# Nanobody variants against an AraC-type arabinose-binding/dimerisation domain-containing protein

The target is an AraC-type arabinose-binding/dimerisation domain-containing protein.

Target sequence: MKFYKIDQSVDVVETPVEERGRLIRHLHLAKGKEIPEHKADALVTVVCLEGKVNFTALGETVQMLPGTFLTMEPNELHSLYGVEESHVLVIQQLIY

Starting nanobody, numbered sequentially along the chain: EVQLVESGGGLVQAGGSLRLSCVASGITISGDTMAWYRQPPGNERDWVATIERYGTDYADSVKGRFTVSRDNAKNTLYLQMNSLEPEDTATYYCWDFENLIWGQGTLVTVSS

All structures and binding outcomes here are computed predictions, and none is measured.

## CDR3 and target residues V12, R25 and I35

Carrying E98->W/L100->N, the binder is predicted to attach far less firmly than the starting design. In its CDR3, E98 forms a salt bridge with target R25, and L100 rests against target V12, V13 and I35. The variant has no reliable modelled placement. It gives up both a charge pair and a hydrophobic contact, and either loss could be responsible.

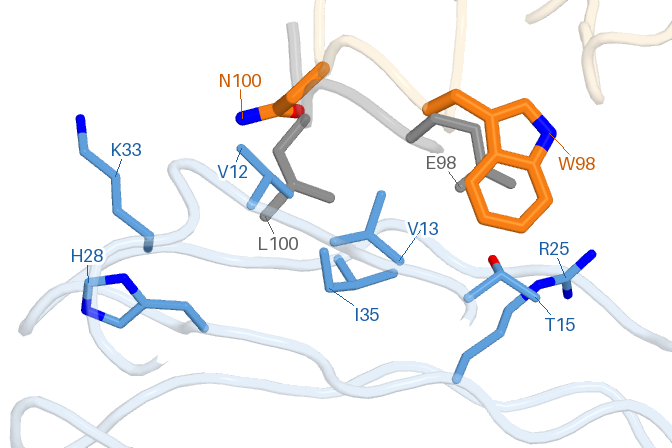
E98->W/L100->N near target V12, V13, R25 and I35, with old side chains gray, new ones orange and target residues blue. Here and below, any dashes link polar atoms that lie close in one sampled model; the discussion ignores those that don't recur across predictions.

Consider F97->H/E98->P: relative to the starting design, predicted affinity is greatly lowered. Binder F97, in CDR3, normally lies against target I35 and H38, but this variant's contacts cannot be assigned with confidence. Histidine is more polar than phenylalanine, while proline removes the charge facing target R25 and constrains the loop. Both may contribute.

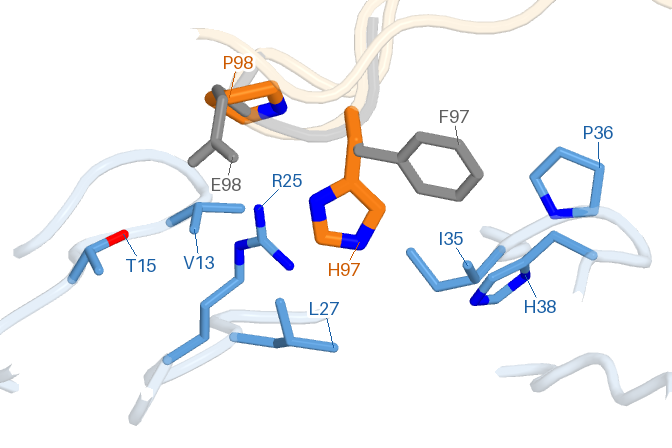
F97->H/E98->P, laid onto the earlier design's pose, near target R25, I35 and H38.

In the F97->I/L100->S variant, predicted recognition of the target is much poorer than in the starting design. Both original side chains contact target I35, and without them no dependable binding mode emerges. Isoleucine lacks the flat ring and serine is small and polar, so the hydrophobic cover over I35 is probably disrupted.

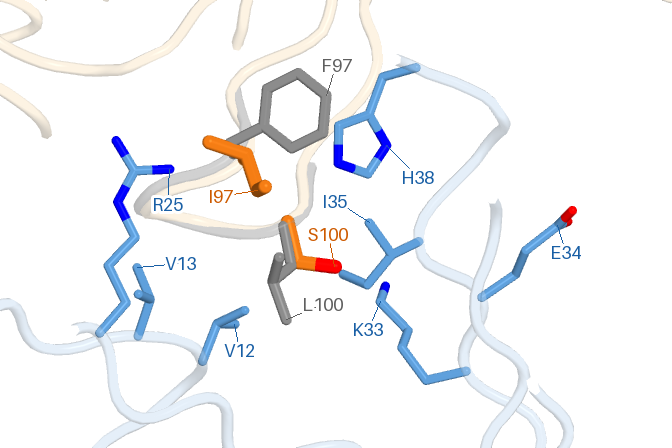
F97->I/L100->S near target V12, V13, I35 and H38.

## CDR3 and the neighbouring loops

Y54->R/W95->Y, compared with the starting design, is predicted to roughly preserve affinity. In CDR2, Y54 only grazes target E18, whereas R54 leans on target L94. In CDR3, Y95 keeps the tryptophan's contact with target P36 but trades the one with I35 for a hydrogen bond to the E34 backbone. Binder L100 also loses touch with target V13. Gains and losses may cancel, and neither swap is kept.

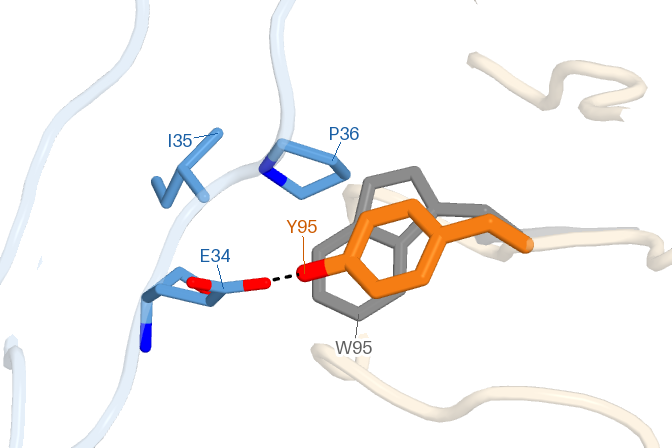
W95->Y beside target E34, I35 and P36.

With W95->Y/F97->G, modelled recognition is far poorer. The original rings cover target I35, P36 and H38, and the variant cannot be positioned reliably. Because Y95 is tolerated in the preceding variant, the likelier cause is G97, which removes a whole side chain and loosens the backbone.

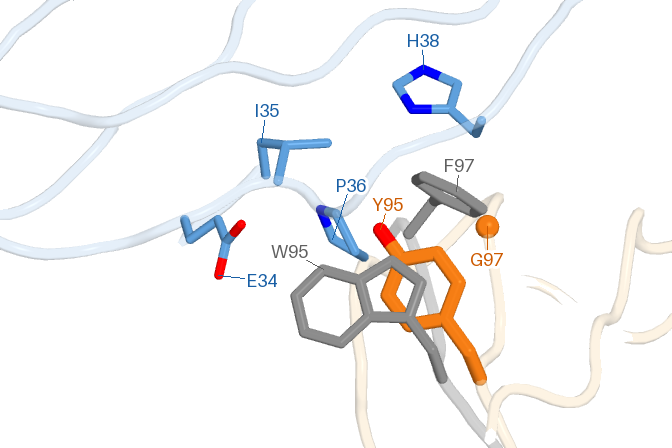
W95->Y/F97->G near target E34, I35, P36 and H38.

Carrying T33->N/R53->H, the binder is expected to attach about as firmly as the starting design. In CDR1, the hydrogen bond from T33 to target R25 dwindles to a marginal contact. In CDR2, the salt bridge from R53 to target E18 becomes a hydrogen bond with close packing. Binder Y54 gains target L94, while L100 loses target V13. Neither original polar interaction appears indispensable, but the swaps are not retained.

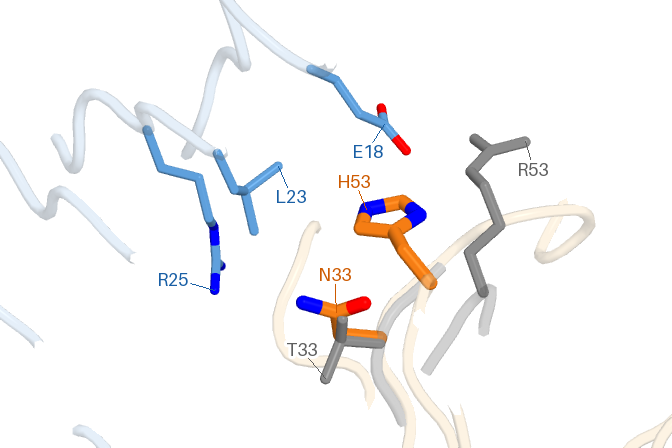
T33->N/R53->H near target E18, L23 and R25.

For N99->I/L100->Y, predicted affinity is sharply lowered relative to the starting design. Binder N99, in CDR3, only brushes target V12, whereas L100 fits against V12, V13 and I35. No trustworthy arrangement is found for the variant. Tyrosine may be too bulky for the leucine's site, although the branched isoleucine could also disturb the loop.

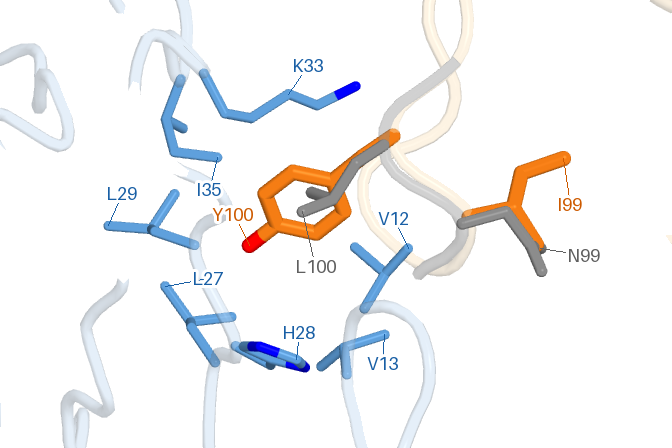
N99->I/L100->Y near target V12, V13, K33 and I35.

## Target residues K39 to D41 and the edges of the site

In the E52->H/D57->L variant, predicted recognition is improved over the starting design. Within CDR2, E52 has no steady partner, and H52 makes only slight contact with target D41. L57 gives up the aspartate's salt bridge with target K39 and settles against A40 and D41, while binder Y54 closes on target E18. Removing acidic side chains near D41 may relieve repulsion, and leucine adds packing, but the two contributions cannot be separated. This becomes the best design so far.

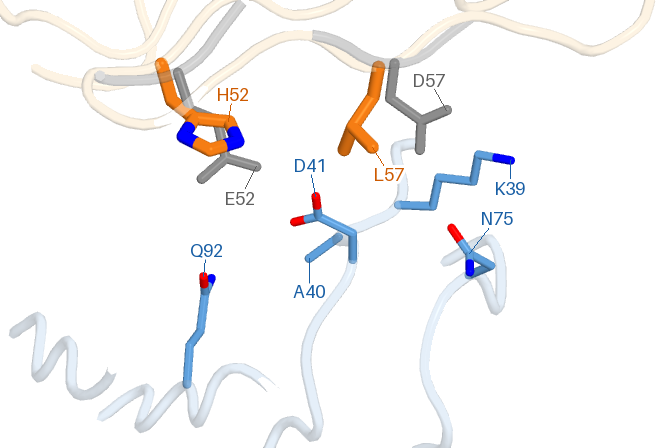
E52->H/D57->L near target K39, A40 and D41.

G31->R/N99->K, compared with the best design so far, is predicted to enhance affinity. Position 31, in CDR1, has no steady target contact before or after, and K99 skims target V12 just as asparagine does. An unfavorable approach between binder K63 and target K39, both positive, disappears. Contacts at the swapped positions do not explain the gain. Both swaps are carried forward.

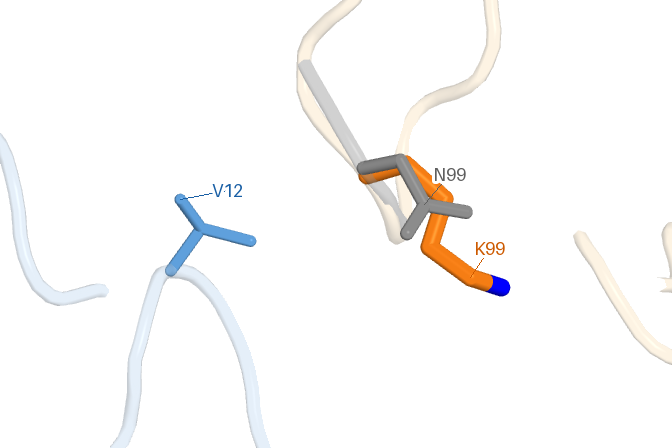
N99->K beside target V12.

## CDR3 beside target R25

With E98->F/K99->M, modelled recognition is much poorer than in the best design so far. The variant lacks a convincing placement on the target. Since K99 has only a glancing contact with target V12, the more plausible cause is loss of the salt bridge between binder E98 and target R25, which phenylalanine cannot form.

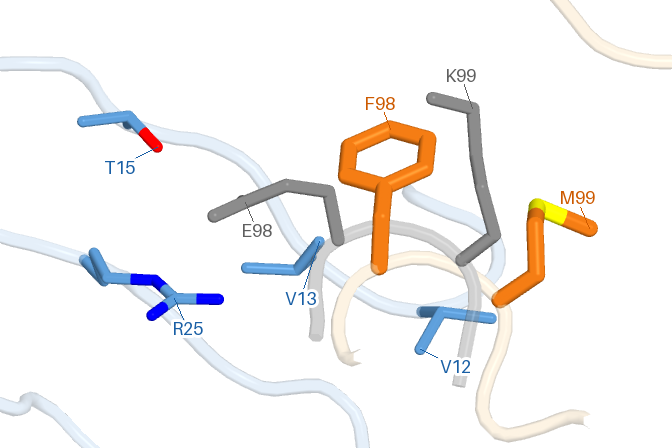
E98->F/K99->M near target V12, V13, T15 and R25.

Carrying F97->Y/K99->I, the binder is predicted to attach far less firmly. In the best design so far, F97 lies against target I35 and H38 and makes a backbone hydrogen bond to R25, while K99 is peripheral. The variant's binding geometry is unresolved. There may be no room for tyrosine's hydroxyl, but I99 also appears in an earlier variant with a large predicted loss, so either swap could be at fault.

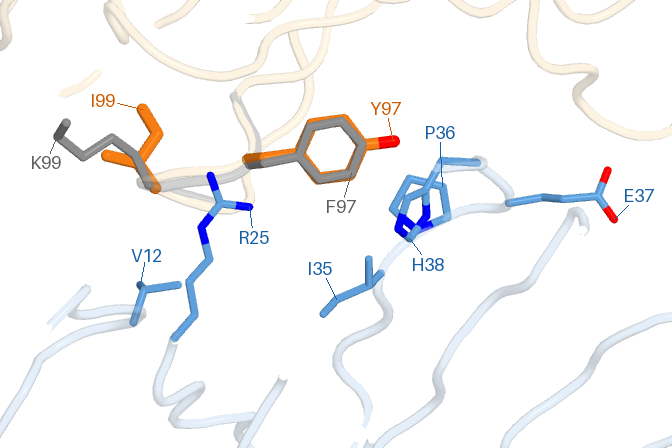
F97->Y/K99->I near target V12, R25, I35 and H38.

## CDR2 and target residues D41 and L94

Consider L57->F: relative to the best design so far, predicted affinity is greatly lowered. Leucine contacts both target A40 and D41, whereas phenylalanine keeps only D41. This single swap suggests that shape matters here as well as hydrophobicity, with the larger, rigid ring fitting poorly beside A40.

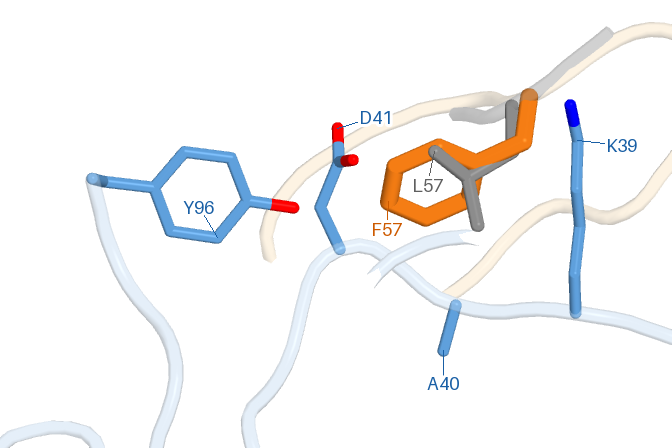
L57->F near target K39, A40 and D41.

In the H52->W variant, predicted recognition is improved over the best design so far. Histidine scarcely reaches target D41, whereas the larger indole rests on target L94. Binder R31 also gains a salt bridge with target E18, and binder R53 gains contact with target L23. Tryptophan probably supplies hydrophobic surface and helps seat the surrounding loops. The swap is kept.

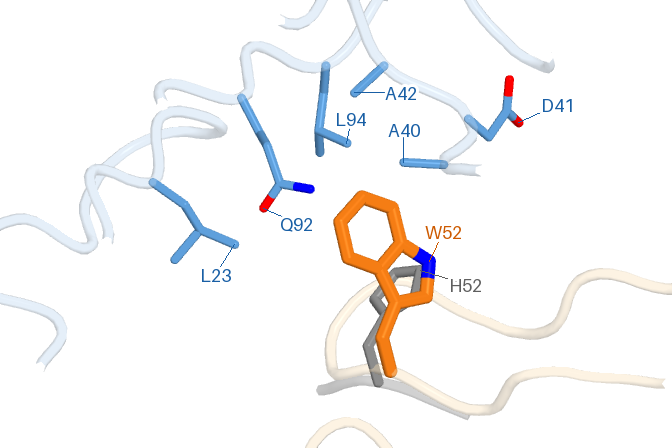
H52->W near target L23, D41, Q92 and L94.

Y54->T/F97->V, compared with the best design so far, is predicted to reduce affinity severely. Binder Y54 now lies against target L94, and F97 against target I35 and H38. Replacing both rings with short, branched side chains leaves no credible model of the complex. Lost packing at either site could account for this.

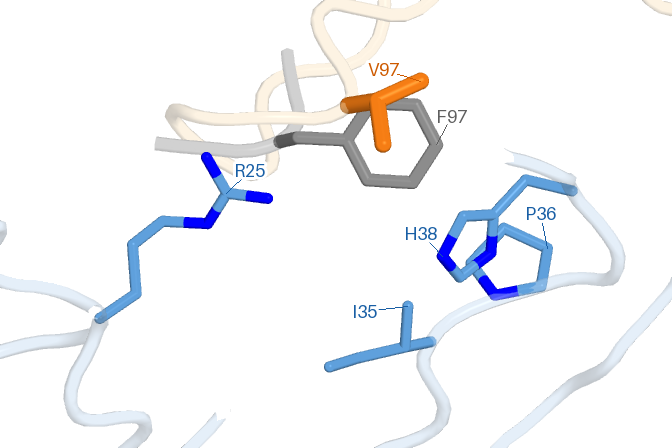
F97->V near target R25, I35, P36 and H38.

## The surfaces around target R25 and E18

With E98->R/K99->Q, modelled recognition is far poorer. R98 has no salt bridge with target R25 and lies against V13 instead, while Q99 only grazes target D11 and V12. Binder F97 loses its backbone hydrogen bond to R25, and L100 loses both its V13 contact and its backbone hydrogen bond to target K33. A positive charge placed near R25 plausibly unsettles this stretch of CDR3.

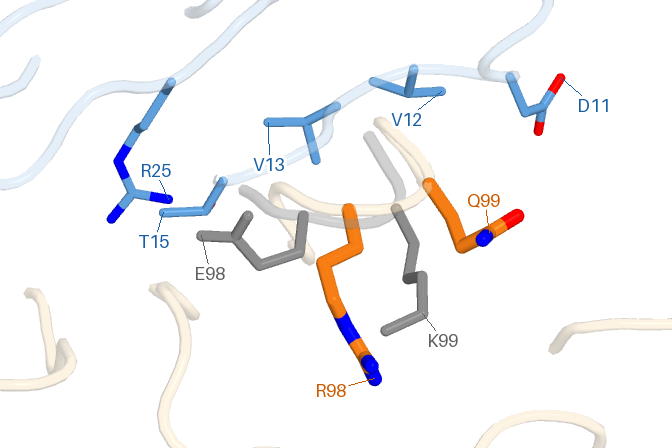
E98->R/K99->Q near target D11, V12, V13 and R25.

Carrying Y54->L, the binder is expected to attach much less firmly than the best design so far. Leucine still contacts target L94, but binder R31 loses its salt bridge with target E18, and binder R53 loses target L23. Tyrosine may therefore help position its neighbours. An aromatic ring need not be a general requirement, since R54 is tolerated alongside Y95 in the starting design.

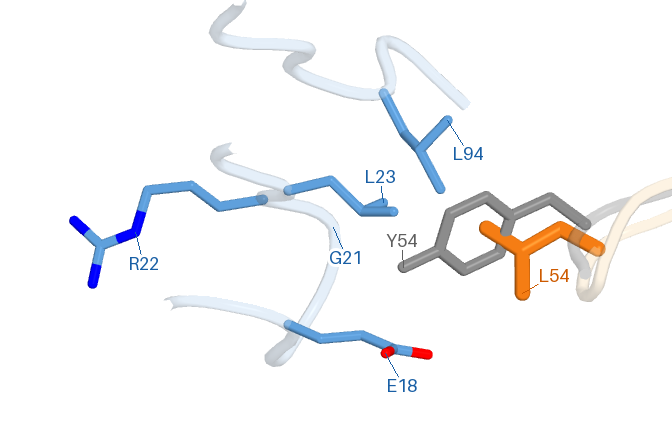
Y54->L near target E18, L23 and L94.

For F97->V alone, predicted affinity is steeply lowered relative to the best design so far. The phenylalanine's contacts with target I35, H38 and R25 give way to an uncertain binding mode. Valine is hydrophobic but probably too short to span I35 and H38. This swap is sufficient to explain the earlier Y54->T/F97->V result, leaving the effect of T54 unknown.

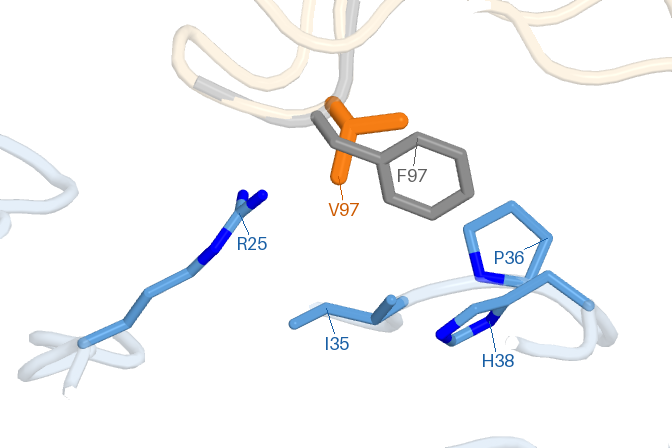
F97->V beside target R25, I35, P36 and H38.

In the E98->D variant, predicted recognition about equals that of the best design so far. Aspartate is shorter than glutamate but still forms the salt bridge with target R25. Negative charge thus seems to matter more than exact length. E98 stays in place.

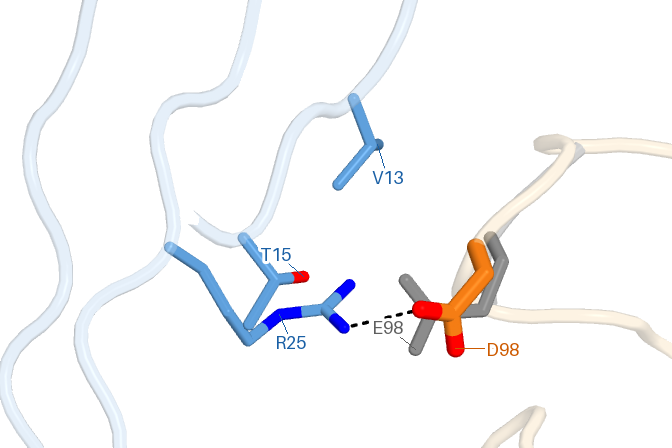
E98->D near target V13, T15 and R25.

L57->K/L100->M, compared with the best design so far, is predicted to reduce affinity greatly. Binder L57 contacts target A40 and D41, while L100 contacts target V12, V13, K33 and I35. The variant cannot be placed with any certainty. Lysine could be repelled by target K39, and flexible methionine may fit less snugly than leucine, but neither effect is isolated.

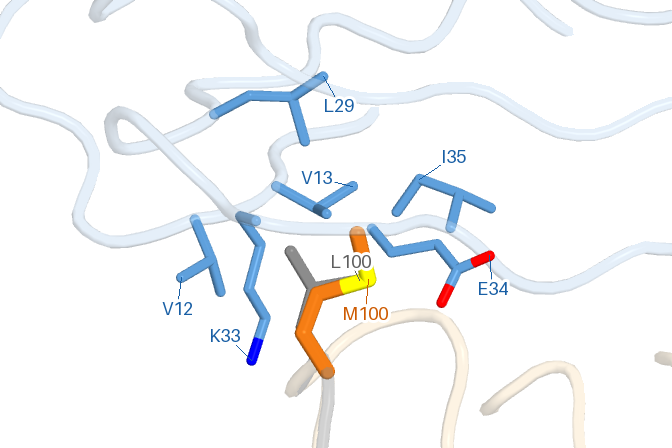
L100->M, laid onto the earlier design's pose, near target V12, V13, K33 and I35.

## The complete interface

The best design overall carries G31->R/E52->W/D57->L/N99->K, with position 52 changed by way of histidine. It is predicted to bind far better than the starting nanobody, and its interface is modelled with confidence.

Final sequence: EVQLVESGGGLVQAGGSLRLSCVASGITISRDTMAWYRQPPGNERDWVATIWRYGTLYADSVKGRFTVSRDNAKNTLYLQMNSLEPEDTATYYCWDFEKLIWGQGTLVTVSS

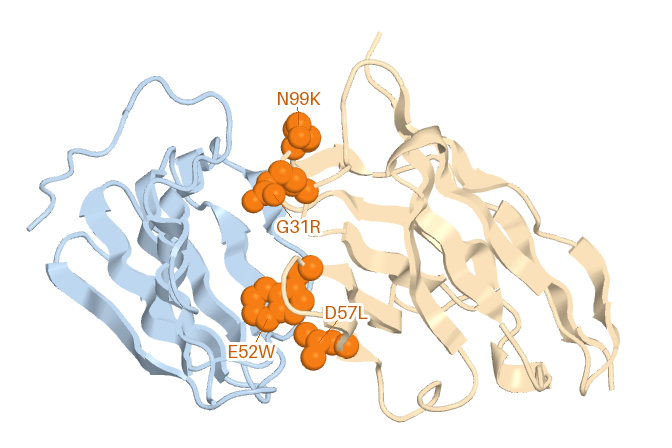
The whole final complex, with the target pale blue, the binder pale orange and the side chains that differ from the start as orange spheres.

The predictions favor keeping the original CDR3 contacts: phenylalanine at 97 against target I35 and H38, an acidic residue at 98 facing target R25, and leucine at 100 against target V12, V13 and I35. Single swaps support the preference at 97 and the tolerance for aspartate at 98, whereas the evidence at 100 comes only from paired swaps. Binder W95 and framework residues Y37, W47 and W102 supply further aromatic contacts along target P36 to K39.

In CDR2, the predictions favor tryptophan at 52 and tyrosine at 54 against target L94, with leucine at 57 against target A40 and D41. Binder R31 and R53 pair with target E18, although the predicted benefit of R31 is not separated from that of K99.

The swaps to avoid, on these predictions, are valine at 97, phenylalanine at 57 and leucine at 54. Paired swaps also argue against removing the negative charge at 98, replacing L100, making other changes to F97, or restoring the acidic pair at 52 and 57.